The surface that this minibinder covered on the RNA polymerase sigma factor SigS of Caldisericum exile was mostly helical, with a hydrophobic patch of leucines and a tyrosine among acidic and basic side chains. No binding measurements entered this account, and every structure and outcome was computed.

Target sequence: MESINNLSELLKLAKAHDRNAQEEILEIYTPFIKKIVRYYGLFLSKEDKDDLYLEALLAALKSIDAYNENHGSFENFLFINVRNRILDFLRKRKFEVPLEEAISKIYDFENEVEVKEEIDEFKKTLTPRELKVFELYLDGLKIGEIANVLSEDYKSIDNAIQRIKKKAKQFINTPK

Starting binder, 63 residues: MKLTKEERKEANRAFSQAVIEAVAESGKPTAREVFELAKEILVKSGKYTKEEAEEVKEAFLLQ

The starting model had three helices and a short C-terminal tail. Each design was made by substitution in the incumbent, the best binder so far, and was judged against it.

The first design changed threonine 30 to valine and alanine 59 to tryptophan. Thr30, in a binder loop, had grazed target Leu54, while Ala59 in helix 3 had no lasting partner. Predicted affinity fell sharply, and the binder could not be placed reliably, leaving no contacts to show which substitution was responsible.

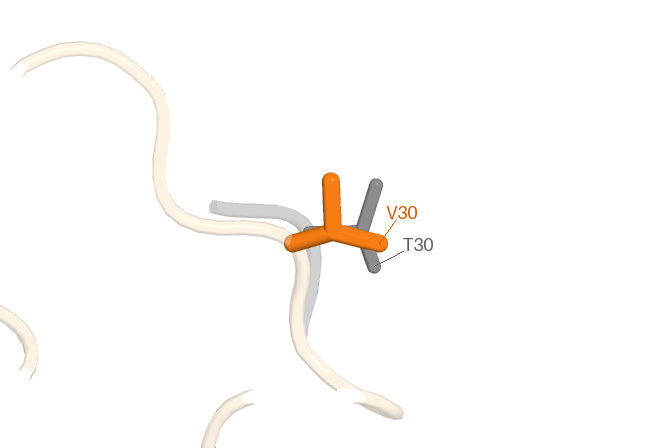
Threonine 30 to valine is overlaid on the earlier pose, with the old side chain gray and the new one orange; target residues, blue in close-ups, are too distant to appear here. These views use one predicted model apiece and draw its polar contacts as dashes; some don't hold up in repeat predictions, and the text doesn't count them.

The next design changed alanine 59 to proline and leucine 62 to phenylalanine. Ala59 lacked a steady contact, but Leu62 in the tail had nestled among target Lys34, Val37, Arg38 and Lys49. The pair came out behind in the prediction, with an uncertain binding position. Proline may have distorted helix 3, or the ring may have fitted poorly.

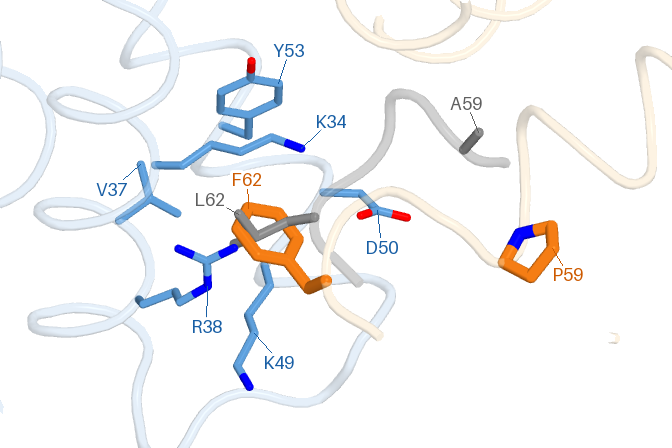
Leucine 62 to phenylalanine and alanine 59 to proline appear with target Lys34, Val37, Arg38 and Lys49.

Asparagine 12 to isoleucine was combined with leucine 61 to lysine. Asn12 in helix 1 had no regular partner, and Leu61 in the tail had rested against target Asp50. Predicted affinity rose, and both substitutions were carried forward. Ile12 made no steady contact either, while Lys61 formed a backbone hydrogen bond with target Lys34. Binder Ala31 and Phe60 gained backbone hydrogen bonds to target Asp51 and Tyr53, respectively, although helix 1 lost some contacts. Lysine plausibly suited the acidic neighborhood better than leucine, but its effect was not isolated.

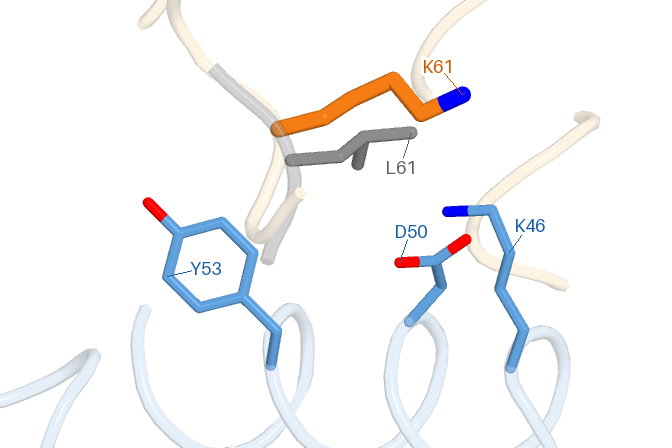
Leucine 61 to lysine is shown with target Lys46, Asp50 and Tyr53.

Lysine 61 to glutamine then altered the residue that had just bonded to target Lys34. This design came out far behind in the prediction and had no dependable pose. Glutamine offers the same backbone groups, so the loss suggested that the side chain mattered, probably through its positive charge near target Asp50.

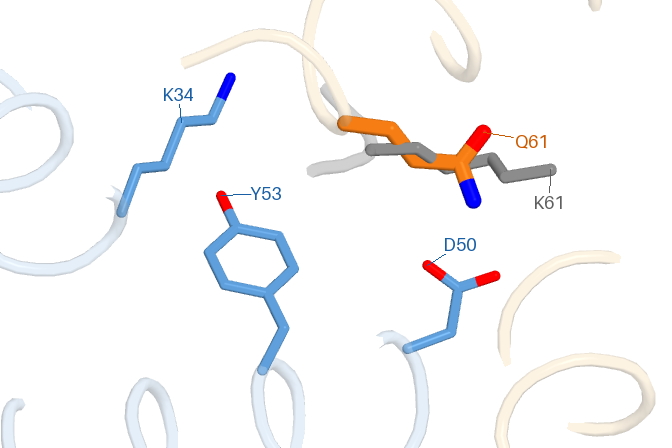
Lysine 61 to glutamine is overlaid on the earlier pose beside target Lys34, Asp50 and Tyr53.

Alanine 31 to glycine removed a methyl group from helix 2, where the alanine had touched target Asp50, Asp51 and Leu54. Predicted affinity fell. The binder adopted a different pose, in which Gly31 only brushed target Tyr137 and Gly140. The methyl group may have both seated the helix and stiffened it, since glycine makes a backbone more flexible.

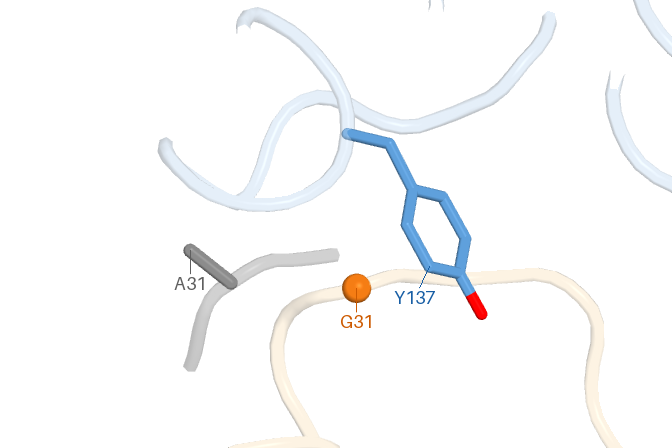
Alanine 31 to glycine appears near target Tyr137, with the old binder overlaid on the new pose.

Valine 34 to tyrosine came together with phenylalanine 60 to tyrosine. Val34 in helix 2 had leaned on target Leu54, and Phe60 in helix 3 on target Tyr53 and Leu57. The prediction put this design far behind, without a trustworthy arrangement of the complex. Extra bulk or a buried hydroxyl at either site could have disturbed the hydrophobic packing.

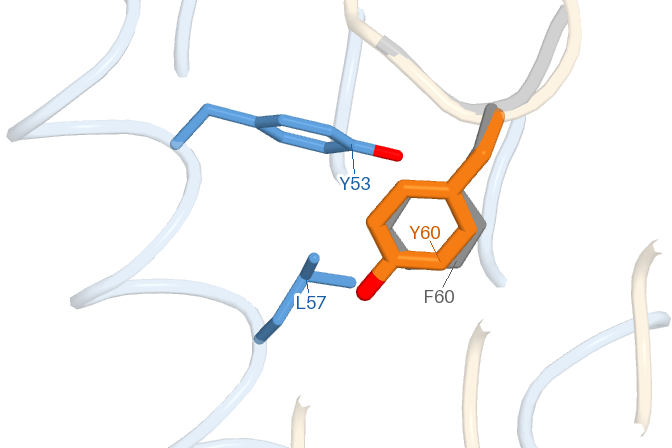
Phenylalanine 60 to tyrosine is overlaid on the earlier pose beside target Tyr53 and Leu57.

Another design changed isoleucine 20 to valine and leucine 62 to methionine. Ile20 in helix 1 had touched target Leu61, while binder Leu62 had filled its pocket, now including target Tyr53, and made a backbone hydrogen bond to target Arg38. Predicted affinity dropped steeply, and no clear pose emerged. Flexible methionine may have filled the pocket less well than branched leucine, though the shorter valine could also have contributed.

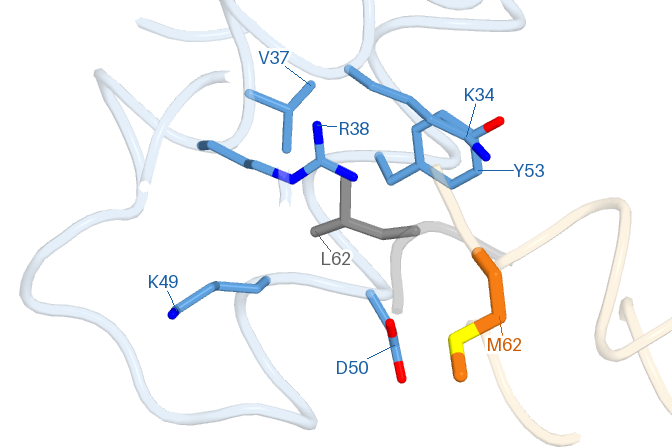
Leucine 62 to methionine is overlaid on the earlier pose among target Lys34, Val37, Arg38, Lys49 and Tyr53.

Arginine 13 to tyrosine was paired with alanine 31 to tryptophan. Arg13 in helix 1 had formed a salt bridge with target Glu27, and Ala31 had sat against target Asp50, Asp51 and Leu54. The design finished far behind in the prediction, its placement unresolved. Losing a charge pair and forcing a large ring into a close contact were both plausible causes.

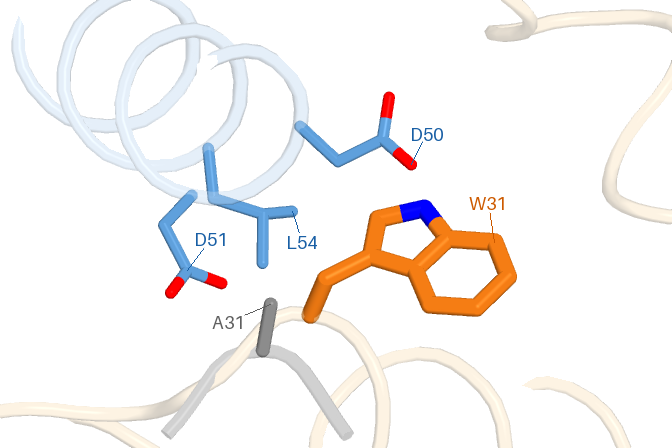
Alanine 31 to tryptophan is shown with target Asp50, Asp51 and Leu54.

Valine 34 to leucine, made alone, lengthened a side chain that had met target Leu54. Predicted affinity fell a long way, and the binder had no convincing position. Both residues are hydrophobic, so the likely issue was shape: even one extra carbon and a shifted branch point can upset close packing.

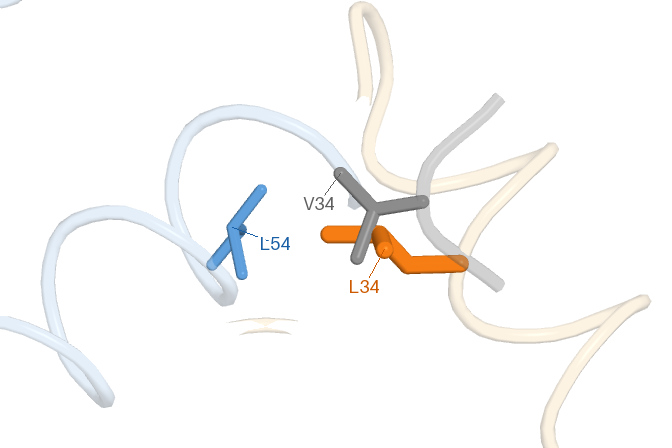
Valine 34 to leucine is shown beside target Leu54.

Isoleucine 20 to glutamate put a charge where the binder had touched target Leu61. This design came out ahead in the prediction and became the incumbent. Glu20 formed a salt bridge with target Arg19, and the pose shifted. Binder Arg8 took over the salt bridge to target Glu27 from binder Arg13, and the previously idle Ile12 reached target Glu23 and Leu26, while binder Val23 left target Leu58. The new charge pair probably helped to reseat helix 1.

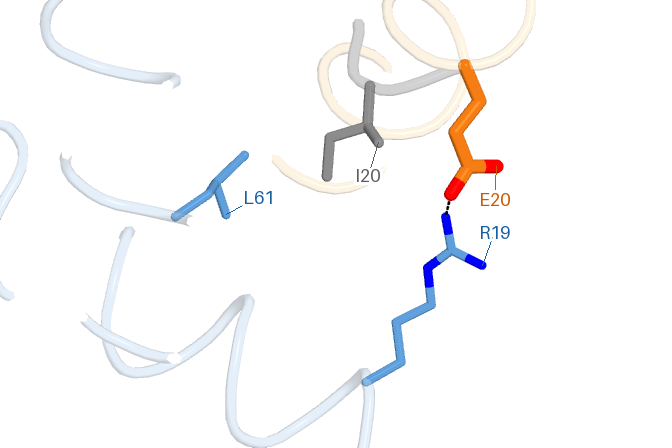
Isoleucine 20 to glutamate appears with target Arg19 and Leu61.

Next came lysine 9 to isoleucine with lysine 61 to arginine. Lys9 in helix 1 had only skimmed target Glu24, whereas Lys61 by now had a salt bridge to target Asp50 as well as its bond to target Lys34. Predicted affinity rose, and both were kept. Ile9 lay against target Glu23, Glu24 and Glu27, Arg61 preserved both of the lysine's interactions, and binder Lys5 gained a salt bridge to target Glu24. Isoleucine may have exploited the nonpolar stems of the glutamates, but either substitution could have supplied the gain.

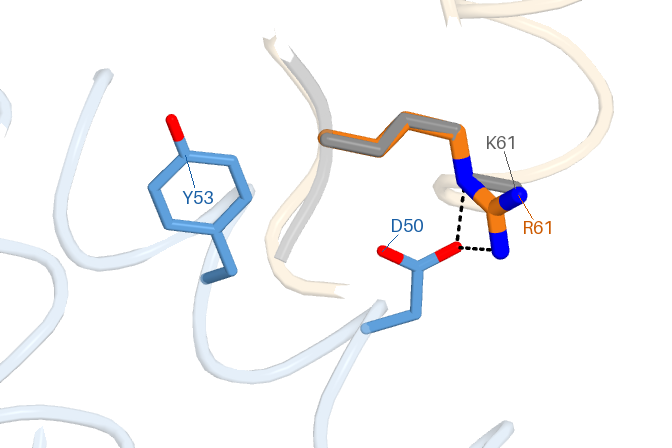
Lysine 61 to arginine is shown with target Asp50 and Tyr53.

Phenylalanine 60 to proline replaced a residue that had contacted target Leu57 and made backbone hydrogen bonds to target Lys34 and Tyr53. The fall in predicted affinity was large, and the complex could not be modelled with confidence. Proline lacks both the aromatic ring and the backbone amide hydrogen, so packing and helix geometry may have suffered together.

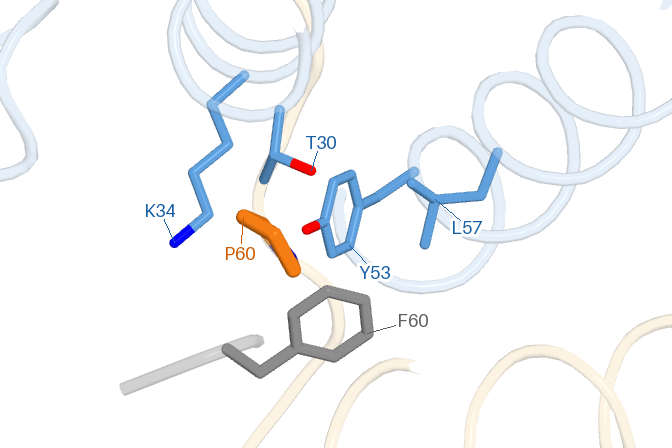
Phenylalanine 60 to proline is overlaid on the earlier pose among target Thr30, Lys34, Tyr53 and Leu57.

Alanine 31 to glycine was tried again in the newer incumbent, where the alanine still met target Asp50, Asp51 and Leu54. It came out far behind in the prediction. In a shifted pose, Gly31 made a backbone hydrogen bond to target Glu55 and binder Arg32 paired with target Asp51, but binder Ile9 lost target Glu24 and Glu27. The new bonds apparently did not compensate for the original seating.

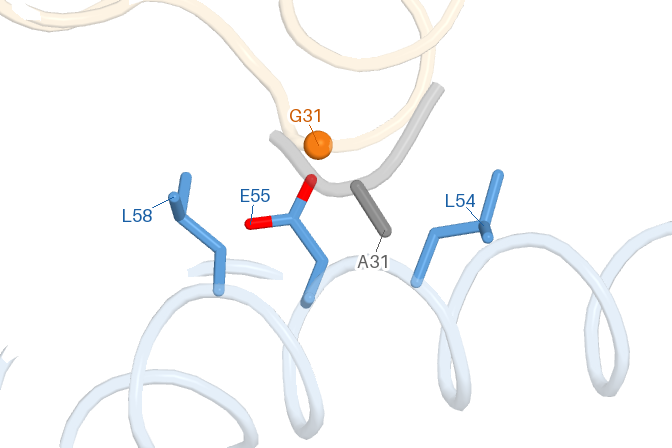
Alanine 31 to glycine appears with target Leu54, Glu55 and Leu58, with the old binder overlaid on the new pose.

Arginine 13 to phenylalanine accompanied leucine 62 to tryptophan. Arg13 had by then formed a salt bridge with target Glu23, and Leu62 still occupied its pocket. Predicted affinity fell heavily. Phe13 touched Glu23 without pairing charges, and Trp62 reached the same pocket residues but lacked the backbone hydrogen bond to target Arg38. Either missing polar interaction might have accounted for the decline.

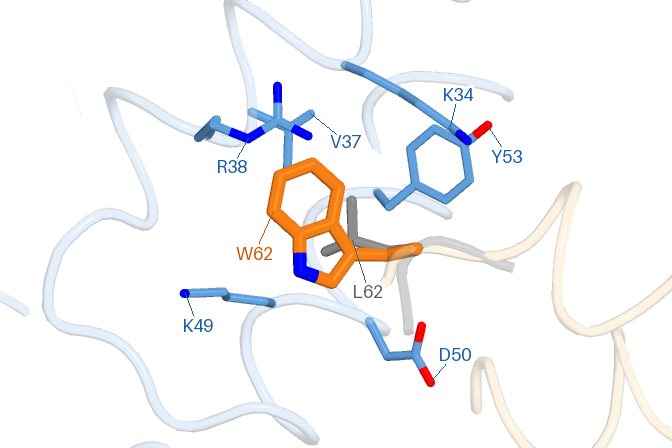
Leucine 62 to tryptophan is shown among target Lys34, Val37, Arg38, Lys49 and Tyr53.

Alanine 31 to valine and leucine 62 to phenylalanine enlarged the residues lying against target Asp50, Asp51 and Leu54 and in the pocket around target Val37. The prediction left this design far behind. Val31 lost the Asp50 contact and the backbone bond to Asp51, Phe62 lost the one to target Arg38, and binder Val34, Phe35 and Ala59 also lost contacts. Added bulk at one or both sites probably held the binder away from the surface.

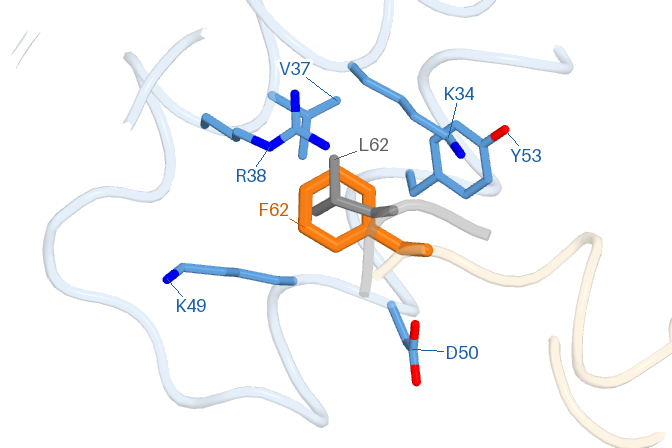
Leucine 62 to phenylalanine appears among target Lys34, Val37, Arg38, Lys49 and Tyr53.

Arginine 8 to methionine was joined by leucine 62 to lysine. Arg8 had paired with target Glu27, and Leu62 had lain in the pocket lined by target Lys34, Arg38 and Lys49. Predicted affinity plunged, and the pose became uncertain. The design removed a salt bridge and brought a positive charge to a basic pocket, and either could have been costly.

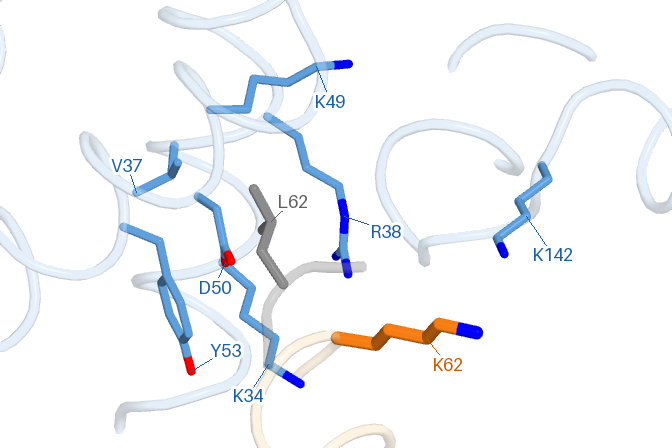
Leucine 62 to lysine is overlaid on the earlier pose among target Lys34, Val37, Arg38, Lys49 and Tyr53.

Arginine 32 to methionine changed a helix 2 residue that had paired with target Glu47 at the start but no longer had a steady partner. Predicted affinity stayed about level, and the incumbent was retained. Met32 found no partner either, suggesting that this side chain contributed little in the current pose.

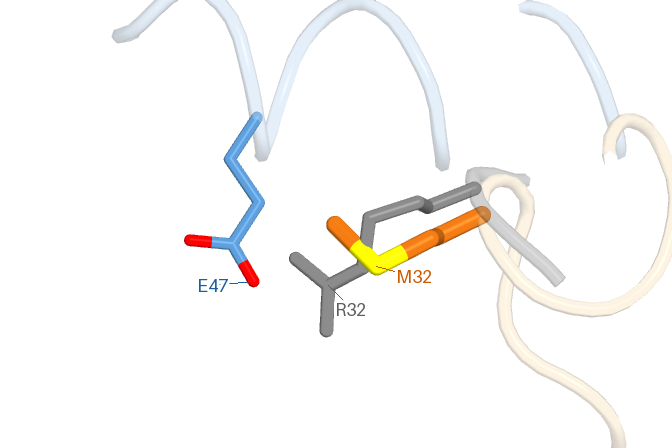
Arginine 32 to methionine is shown near target Glu47.

Phenylalanine 15 to tryptophan enlarged a helix 1 ring that had rested on target Leu54 and Leu57. The design came out roughly even in the prediction and was not adopted. Trp15 kept those contacts and also reached target Leu58 and Leu61. The patch seemed to have room for a larger ring, yet covering more of it brought no evident benefit.

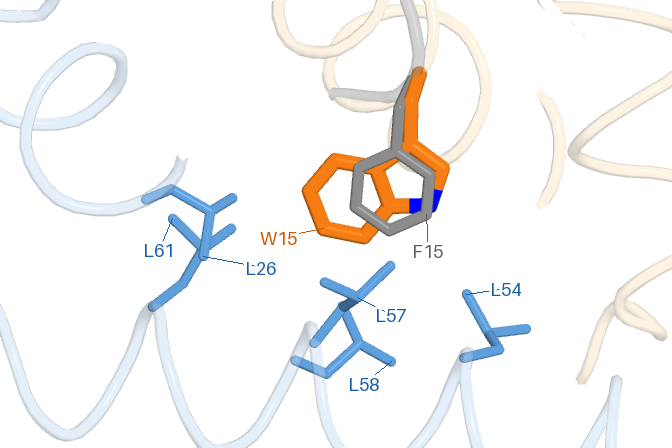
Phenylalanine 15 to tryptophan appears with target Leu26, Leu54, Leu57, Leu58 and Leu61.

Arginine 13 to tyrosine, this time alone, replaced the salt-bridge partner of target Glu23. Predicted affinity fell sharply, with no reliable placement of the binder. In line with the earlier aromatic substitutions here, this suggested that the acidic surface favored a positive side chain over a ring.

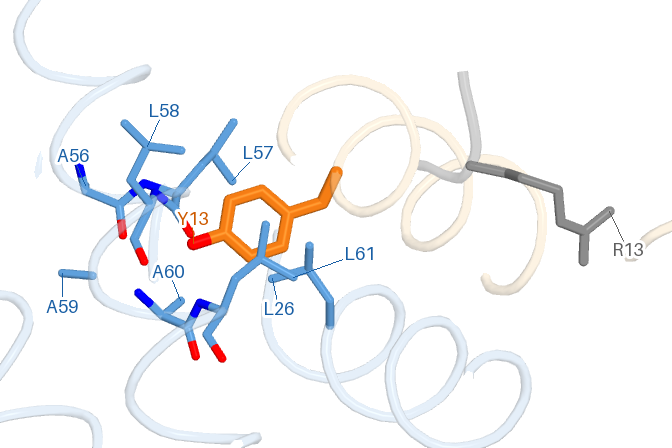
Arginine 13 to tyrosine is overlaid on the earlier pose, with target Leu26, Leu57, Leu58 and Leu61 among the residues drawn.

The best design overall carried lysine 9 to isoleucine, asparagine 12 to isoleucine, isoleucine 20 to glutamate and leucine 61 to arginine, the last by way of lysine. It came out far ahead of the start in the prediction, with a confidently modelled interface.

Final binder sequence: MKLTKEERIEAIRAFSQAVEEAVAESGKPTAREVFELAKEILVKSGKYTKEEAEEVKEAFRLQ

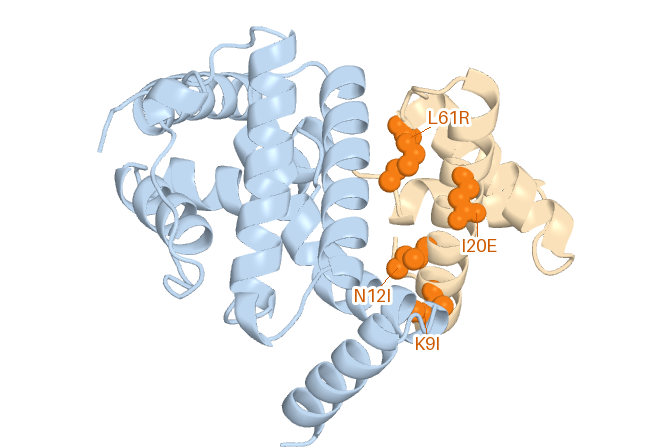
The whole final complex is shown with the target pale blue, the binder pale orange and the side chains that differ from the start as orange spheres.

Along helix 1, the predictions favored matched charges around a hydrophobic strip. Binder Lys5, Arg8 and Arg13 faced target Glu24, Glu27 and Glu23, respectively, and binder Glu20 faced target Arg19, with single substitutions supporting Arg13 and Glu20. Binder Ile9 and Ile12 lay along the glutamates, although neither was tested alone, and either phenylalanine or tryptophan at position 15 suited the target's leucine patch.

Elsewhere on the binder, the predictions favored a close fit: alanine at 31, valine at 34, phenylalanine at 60, a positive side chain at 61 beside target Asp50, and leucine at 62. Every replacement of Leu62 came out behind, though always alongside another substitution. The changes to avoid, by these predictions, were an aromatic ring at 13, glycine and probably larger residues at 31, extra bulk at 34, proline near the end of helix 3, and loss of the positive charge at 61.